# Mutating a minibinder against a Nocardia Knr4/Smi1-like protein

The target is a Knr4/Smi1-like domain-containing protein from Nocardia.

Target sequence: MSFVADLVADLRRKGLTGPAQVKGCTAEEINALMEAQGVTSLPESYREFLECMGKDPYWLSQMGEWDYDWLLESKSLAREVVVEDYAGDFDGLEDIFVFQTHQGYMFYFFRGENLKDPDPRFYIFDGSRPIRLSDSTFNRWLSGLARYLPTELEMRNRNR

Starting minibinder: MREEYRLAYVLELLSLDEKQLDRKLRFMVERNGKNALIEIVSAYAKSHGMVIDAEDKESVIEAVKEFVKEVRQ

All structures and changes in binding described here are computed predictions, not laboratory measurements.

## Trial 1: Arg2→Val, Gln20→Glu, Arg23→Phe

The binder's loop residue Arg2 rests against target Arg158 and Asn159. In helix 2, Gln20 touches target Tyr105 and hydrogen-bonds to Ser128 and the Asp126 backbone, while Arg23 meets target Val81 and forms salt bridges with Glu80 and Asp85.

Predicted binding is reduced, and the starting design remains the incumbent. No reliable binding arrangement emerges. Removing positive charge and adding negative charge plausibly suits this acidic surface poorly, though no mutation can be singled out.

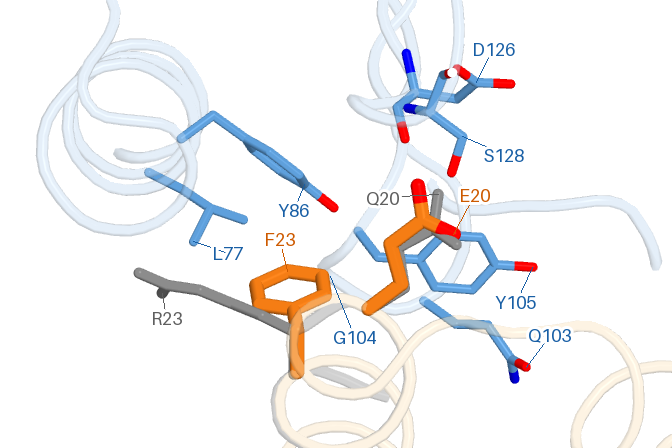
Arg23→Phe and Gln20→Glu overlaid on the earlier pose near target Tyr105, Asp126 and Ser128, with old side chains gray, new ones orange and target residues blue. Each close-up shows one of several predicted models, with close polar atoms joined by dashes; the text goes by what most predictions agree on, which may be fewer bonds.

## Trial 2: Met28→Ala

Met28, in the binder's helix 2, has no persistent contact with the target.

The mutation improves predicted binding and is carried forward. Ala28 makes no lasting contact either, but binder Tyr5 gains a hydrogen bond to target Arg156, and binder Phe27 now reaches target Gly104. The smaller side chain, which favors helices, may let its neighbors settle more closely.

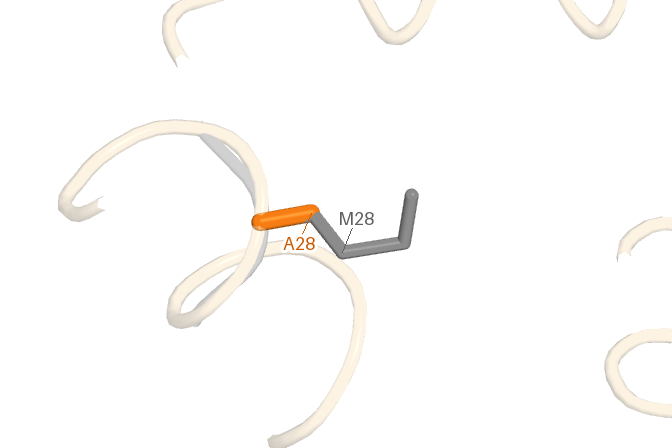
Met28→Ala, with no target residue near enough to be drawn.

## Trial 3: Arg2→Trp, Leu16→Met, Arg23→Glu

In the incumbent, Arg2 grazes target Asn159 and Arg160, and the loop residue Leu16 lies against target Tyr105. Arg23 pairs with target Glu80 and Asp85 and touches Val81 and Tyr105.

Predicted binding is greatly reduced, and the variant cannot be placed with confidence. A glutamate facing the target's carboxylates is a likely source of repulsion, although the other mutations may contribute.

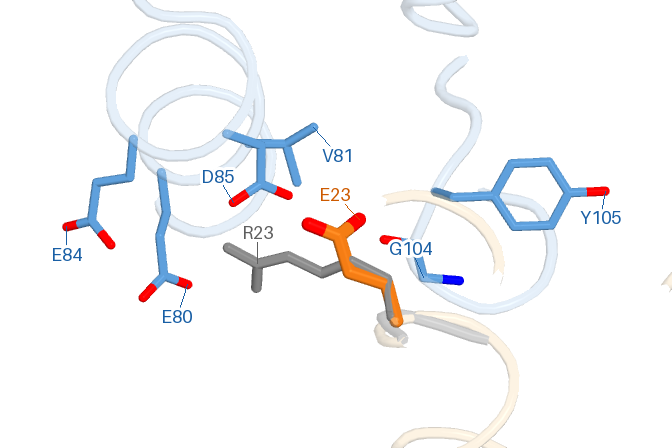
Arg23→Glu overlaid on the earlier pose beside target Glu80, Glu84 and Asp85.

## Trial 4: Arg23→Asn

Binder Arg23, salt-bridged to target Glu80 and Asp85 and lying along Val81 and Tyr105, now changes alone.

This reduces predicted binding, so the incumbent stands. Asn23 keeps only the Tyr105 contact, and binder Lys19 loses touch with target Asp85. The short, neutral amide apparently cannot span the acidic patch as arginine does.

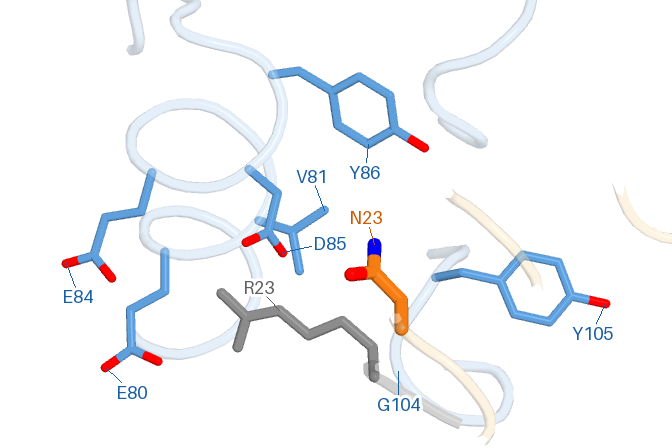
Arg23→Asn with target Glu80, Val81, Asp85 and Tyr105.

## Trial 5: Asp17→Asn, Lys24→Met, Arg31→Lys

The binder's loop residue Asp17 hydrogen-bonds to target Tyr86. In helix 2, Lys24 hydrogen-bonds to target Gln103 and leans on Tyr105, while Arg31 brushes target Glu65 and Trp70.

Predicted binding is improved, and all three mutations enter the incumbent. Asn17 only skims target Tyr86, Gly127 and Ser128, Met24 nestles against target Gln103 and Tyr105, and Lys31 rests on target Trp70. Binder Arg23 adds a salt bridge to target Glu84 and packing against Asp85, and binder Glu12 settles against target His102.

Methionine may suit the aromatic surface better than a charged lysine, and neutralizing Asp17 may ease the approach to an acidic target. The trial does not separate these effects.

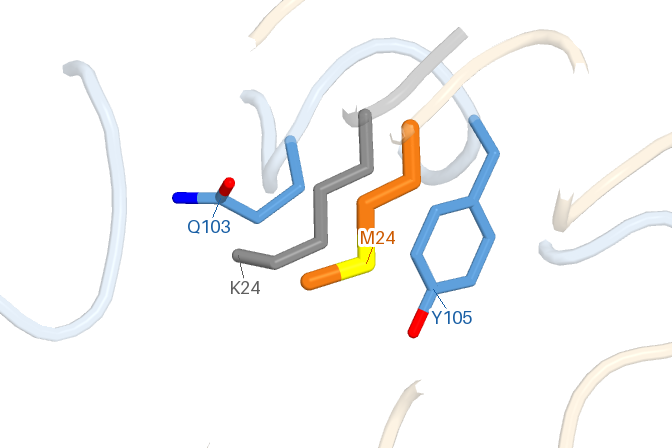
Lys24→Met beside target Gln103 and Tyr105.

## Trial 6: Glu4→Pro, Leu16→Ile, Arg23→Pro

Glu4, in binder helix 1, makes glancing contact with target Met155 and Arg158. Leu16 touches target Tyr105, and Arg23 pairs with target Glu80, Glu84 and Asp85.

The combination sharply reduces predicted binding and yields no dependable pose. Proline lacks the backbone NH that helical hydrogen bonding requires, so distorted helices may compound the loss of arginine's salt bridges.

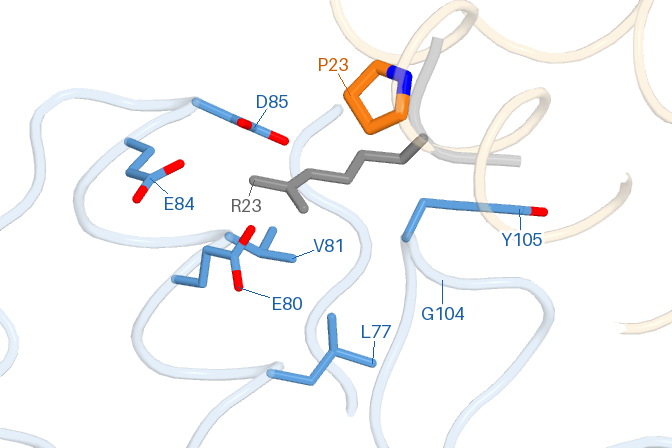
Arg23→Pro overlaid on the earlier pose near target Glu80, Glu84 and Asp85.

## Trial 7: Arg23→Lys

This mutation keeps the positive charge of binder Arg23, which engages target Glu80, Glu84 and Asp85 and lies across Val81 and Tyr105.

Predicted binding is greatly reduced. Lys23 retains the Asp85 salt bridge and touches target Gly104 and Tyr105, but loses Glu80, Val81 and Glu84. Arginine's broad guanidinium group can probably serve several carboxylates in a way that lysine's compact amine cannot. Charge alone seems insufficient, since neutral asparagine costs less, albeit against an earlier incumbent.

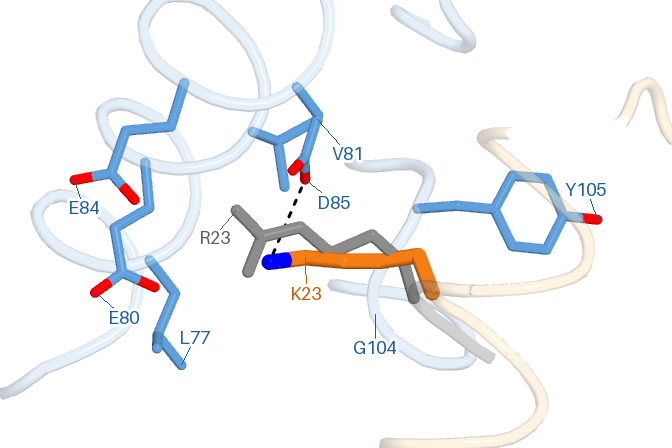
Arg23→Lys among target Glu80, Glu84, Asp85 and Tyr105.

## Trial 8: Glu4→Ala, Leu16→Lys, Gln20→Leu

Binder Glu4 lightly touches target Met155 and Arg158. Binder Leu16 and Gln20 both adjoin target Tyr105, and the glutamine hydrogen-bonds to the target's Asp126 backbone.

Together the mutations leave predicted binding much reduced, with no trustworthy model of the complex. Charge replaces a nonpolar contact at position 16 and hydrocarbon replaces a hydrogen-bonding group at position 20; either could be costly.

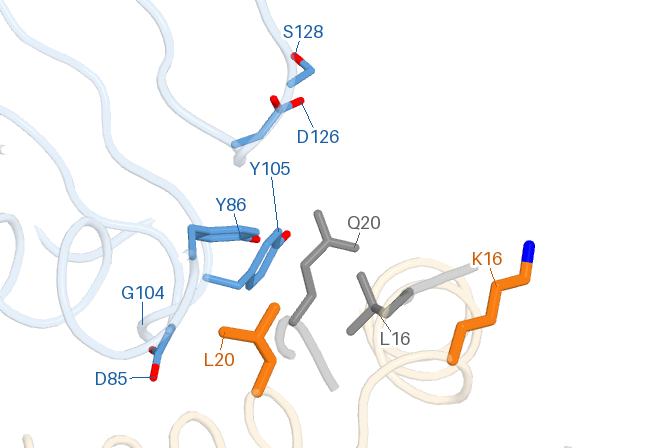
Gln20→Leu and Leu16→Lys with target Tyr86, Tyr105 and Asp126.

## Trial 9: Tyr5→Leu, Arg23→Phe, Met24→Ser

Tyr5, in binder helix 1, hydrogen-bonds to target Glu152. Arg23 holds the target's acidic patch, and Met24 covers target Gln103 and Tyr105.

Predicted binding is strongly reduced, and the binder's placement becomes uncertain. The variant lacks the tyrosine hydroxyl, the arginine charge and the methionine bulk, so the loss may have several causes.

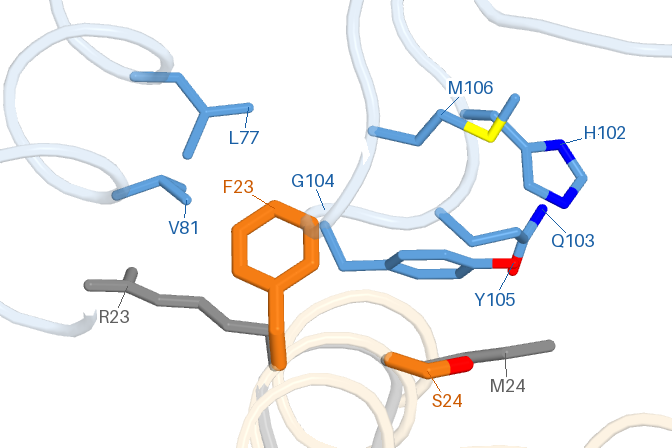
Arg23→Phe and Met24→Ser overlaid on the earlier pose near target Val81, Gln103 and Tyr105.

## Trial 10: Gln20→Glu

Binder Gln20, which lies against target Tyr105 and hydrogen-bonds to the Asp126 backbone, becomes an acid of almost the same shape.

This alone greatly reduces predicted binding, and no convincing pose remains. Charged glutamate cannot donate a side-chain hydrogen bond and would sit near the target's aspartate, which suggests that the site depends on the neutral amide.

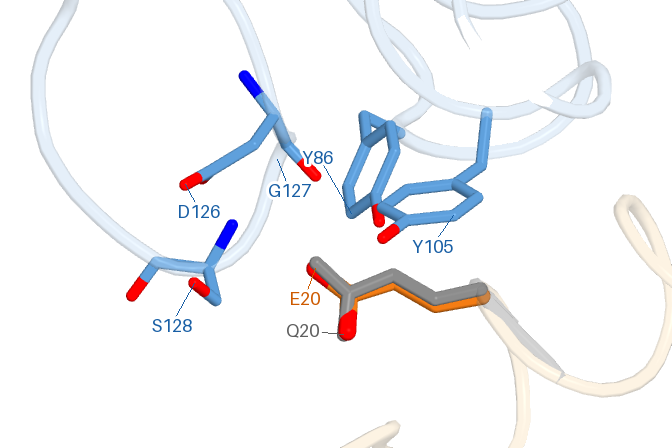
Gln20→Glu overlaid on the earlier pose beside target Tyr105, Asp126 and Ser128.

## Trial 11: Phe27→Val

Phe27 projects from binder helix 2 onto target Glu65, Trp70, Gln103 and Gly104.

With valine, predicted binding is sharply reduced. Val27 loses Gly104 but keeps the other partners. Binder Gln20 trades its bond to the target's Asp126 backbone for one to Tyr86, while binder Glu12 and Lys19 lose packing against target His102 and Tyr86, respectively. New hydrogen bonds join binder Lys19 to the target's Glu84 backbone, and the binder's Met24 backbone to that of target Gln103. The smaller side chain probably underfills its site and lets the helix shift.

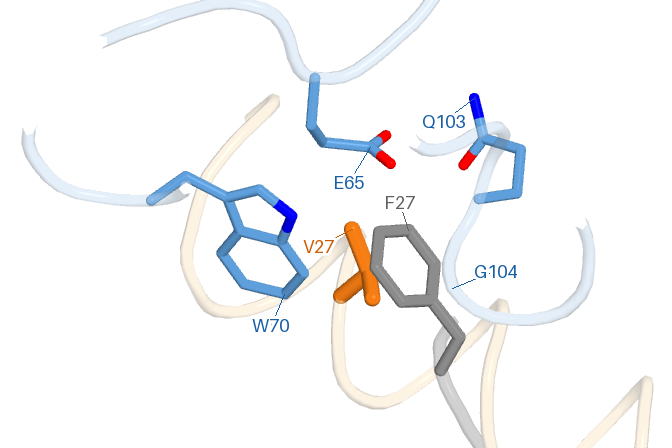
Phe27→Val with target Glu65, Trp70, Gln103 and Gly104.

## Trial 12: Val60→Ala

Val60 lies in binder helix 4 and makes no sustained contact with the target.

Predicted binding is improved, making this variant the incumbent. Ala60 also stays off the interface. Binder Glu12 gains packing against target Tyr105, while binder Arg23 loses packing against target Asp85 but keeps the salt bridge. These small shifts do not clearly explain the gain.

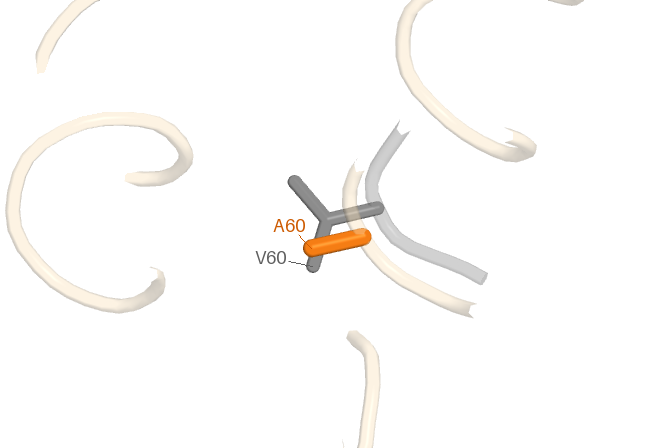
Val60→Ala, with no target residue close enough to show.

## Trial 13: Lys19→Tyr

Lys19, in binder helix 2, rests against target Asp85 and hydrogen-bonds to its backbone.

The mutation reduces predicted binding and is not kept. Tyr19 touches target Asp85 and Tyr86 without forming that hydrogen bond, and binder Glu12 loses its packing against target Tyr105. Aromatic contact seems a poor exchange for a hydrogen-bonding positive group beside an acidic patch.

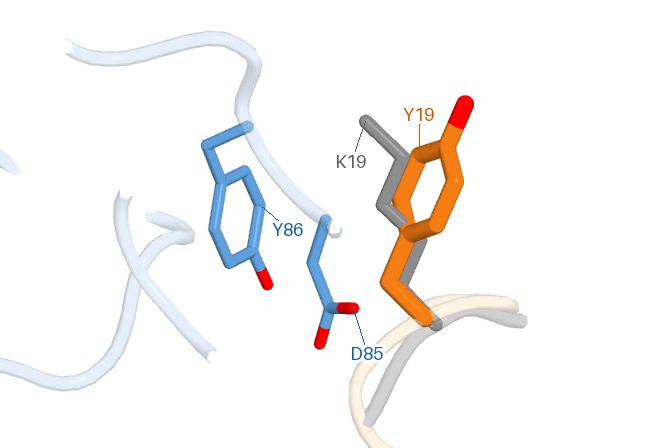
Lys19→Tyr beside target Asp85 and Tyr86.

## Trial 14: Glu12→Ala

From binder helix 1, Glu12 fits against target His102 and Tyr105 and hydrogen-bonds to both.

Trimming it to alanine greatly reduces predicted binding and leaves the pose unresolved. A methyl group cannot accept those hydrogen bonds, which probably anchor helix 1 to the target's strands.

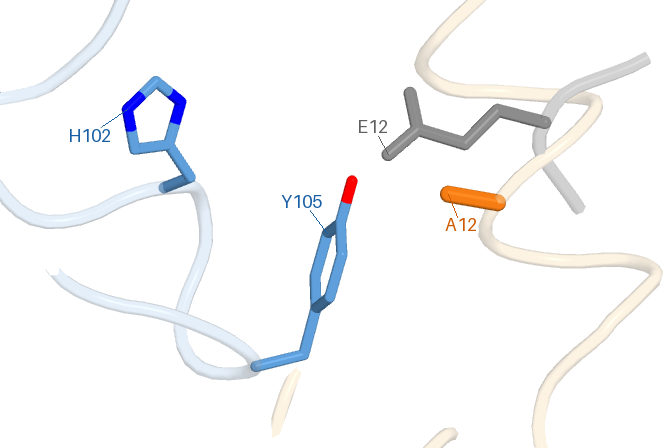
Glu12→Ala with target His102 and Tyr105.

## Trial 15: Phe27→Ile

Binder Phe27, still seated against target Glu65, Trp70, Gln103 and Gly104, changes to an aliphatic residue somewhat larger than valine.

Predicted binding is severely reduced, and no reliable contacts can be assigned. Taken with valine, this suggests that hydrophobicity is not enough. Both replacements lack the flat ring, and both branch at the β-carbon, which is less favorable in a helix.

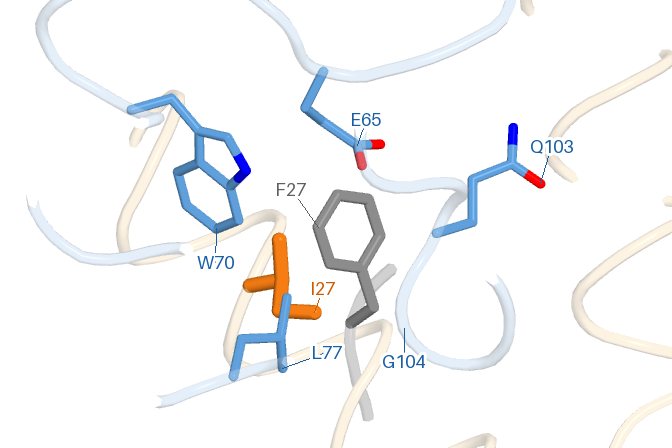
Phe27→Ile near target Glu65, Trp70, Gln103 and Gly104.

## Trial 16: Arg2→Gly, Glu4→Asp, Phe27→Ile

In the incumbent, Arg2 touches target Asn159 and sits near the like-charged Arg160. Glu4 hydrogen-bonds to target Asn159, and Phe27 occupies the site beside target Trp70.

Again predicted binding is greatly reduced, without a well-defined complex. Phe27→Ile does as much alone and could account for the result, leaving the effects of the other mutations unknown.

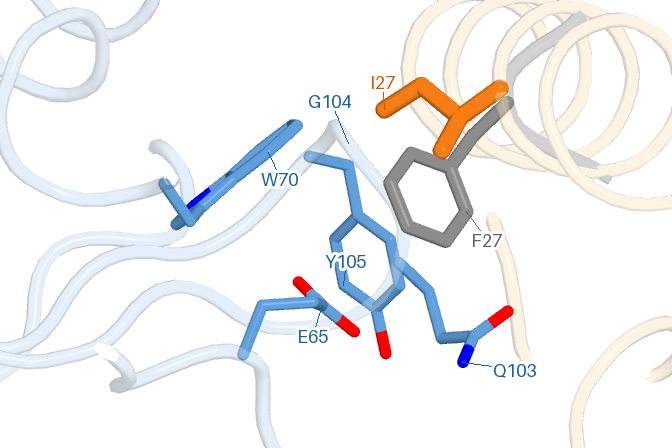
Phe27→Ile overlaid on the earlier pose near target Glu65, Trp70 and Gln103.

## Trial 17: Gln20→Leu

Binder Gln20, in contact with target Tyr105 and hydrogen-bonded to the Asp126 backbone, gives way to a nonpolar residue of similar size.

The exchange strongly reduces predicted binding, and the binder finds no clear placement. Leucine could in principle lie against tyrosine, but like glutamate it lacks a side-chain donor, again pointing to the amide.

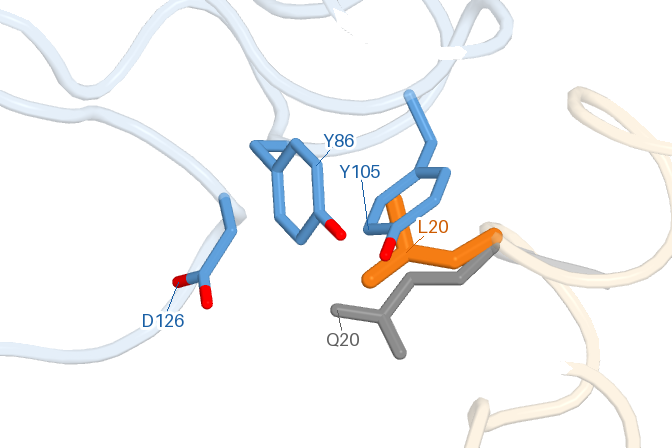
Gln20→Leu overlaid on the earlier pose beside target Tyr86, Tyr105 and Asp126.

## Trial 18: Glu4→Asp, Gln20→Tyr, Arg23→Tyr

Binder Glu4 and Gln20 hydrogen-bond to target Asn159 and the Asp126 backbone, respectively. Binder Arg23 pairs with target Glu80, Glu84 and Asp85.

Predicted binding is greatly reduced, with no credible pose, and the incumbent stays. Bulky tyrosines probably reproduce neither the amide's geometry nor the arginine's salt bridges, though the individual effects cannot be separated.

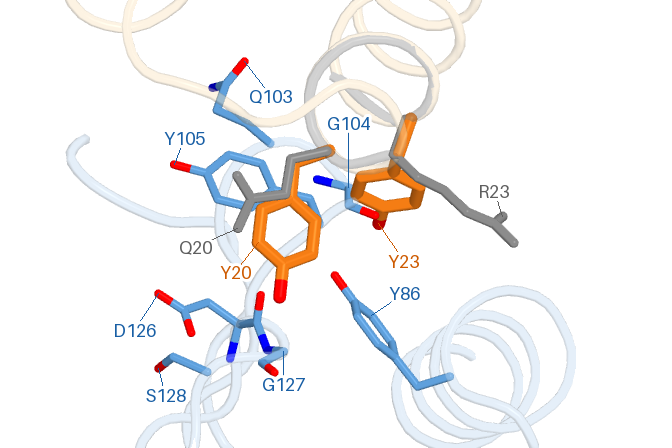
Arg23→Tyr and Gln20→Tyr overlaid on the earlier pose near target Tyr86, Tyr105 and Asp126.

## What the predictions favor

The best design comes from trial 12 and carries Asp17→Asn, Lys24→Met, Met28→Ala, Arg31→Lys and Val60→Ala. Its predicted binding is greatly improved over the start, and its interface is modelled with confidence.

Final sequence: MREEYRLAYVLELLSLNEKQLDRMLRFAVEKNGKNALIEIVSAYAKSHGMVIDAEDKESAIEAVKEFVKEVRQ

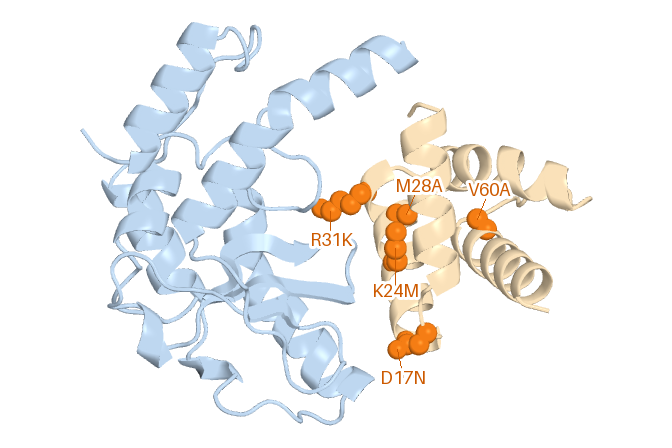
The final complex, with the target pale blue, the binder pale orange and side chains that differ from the start as orange spheres.

The predictions favor a binder whose helix 2 carries most of the interface. They call for arginine at position 23 to span target Glu80, Glu84 and Asp85, glutamine at 20 to bond to the target's Asp126 backbone, and phenylalanine at 27 to fill the site beside target Trp70. Lysine is preferred to tyrosine at 19, next to target Asp85. From helix 1, glutamate at 12 supplies hydrogen bonds to target His102 and Tyr105.

Binder Leu16 and Met24 give target Tyr105 nonpolar cover, although neither position is tested alone. Off the interface, alanine is favored at binder positions 28 and 60, presumably through indirect effects.

The changes to avoid in the binder are removing the Glu12 carboxylate, placing β-branched residues at 27, and replacing Gln20 or Arg23. Even the seemingly conservative Gln20→Glu and Arg23→Lys greatly reduce predicted binding.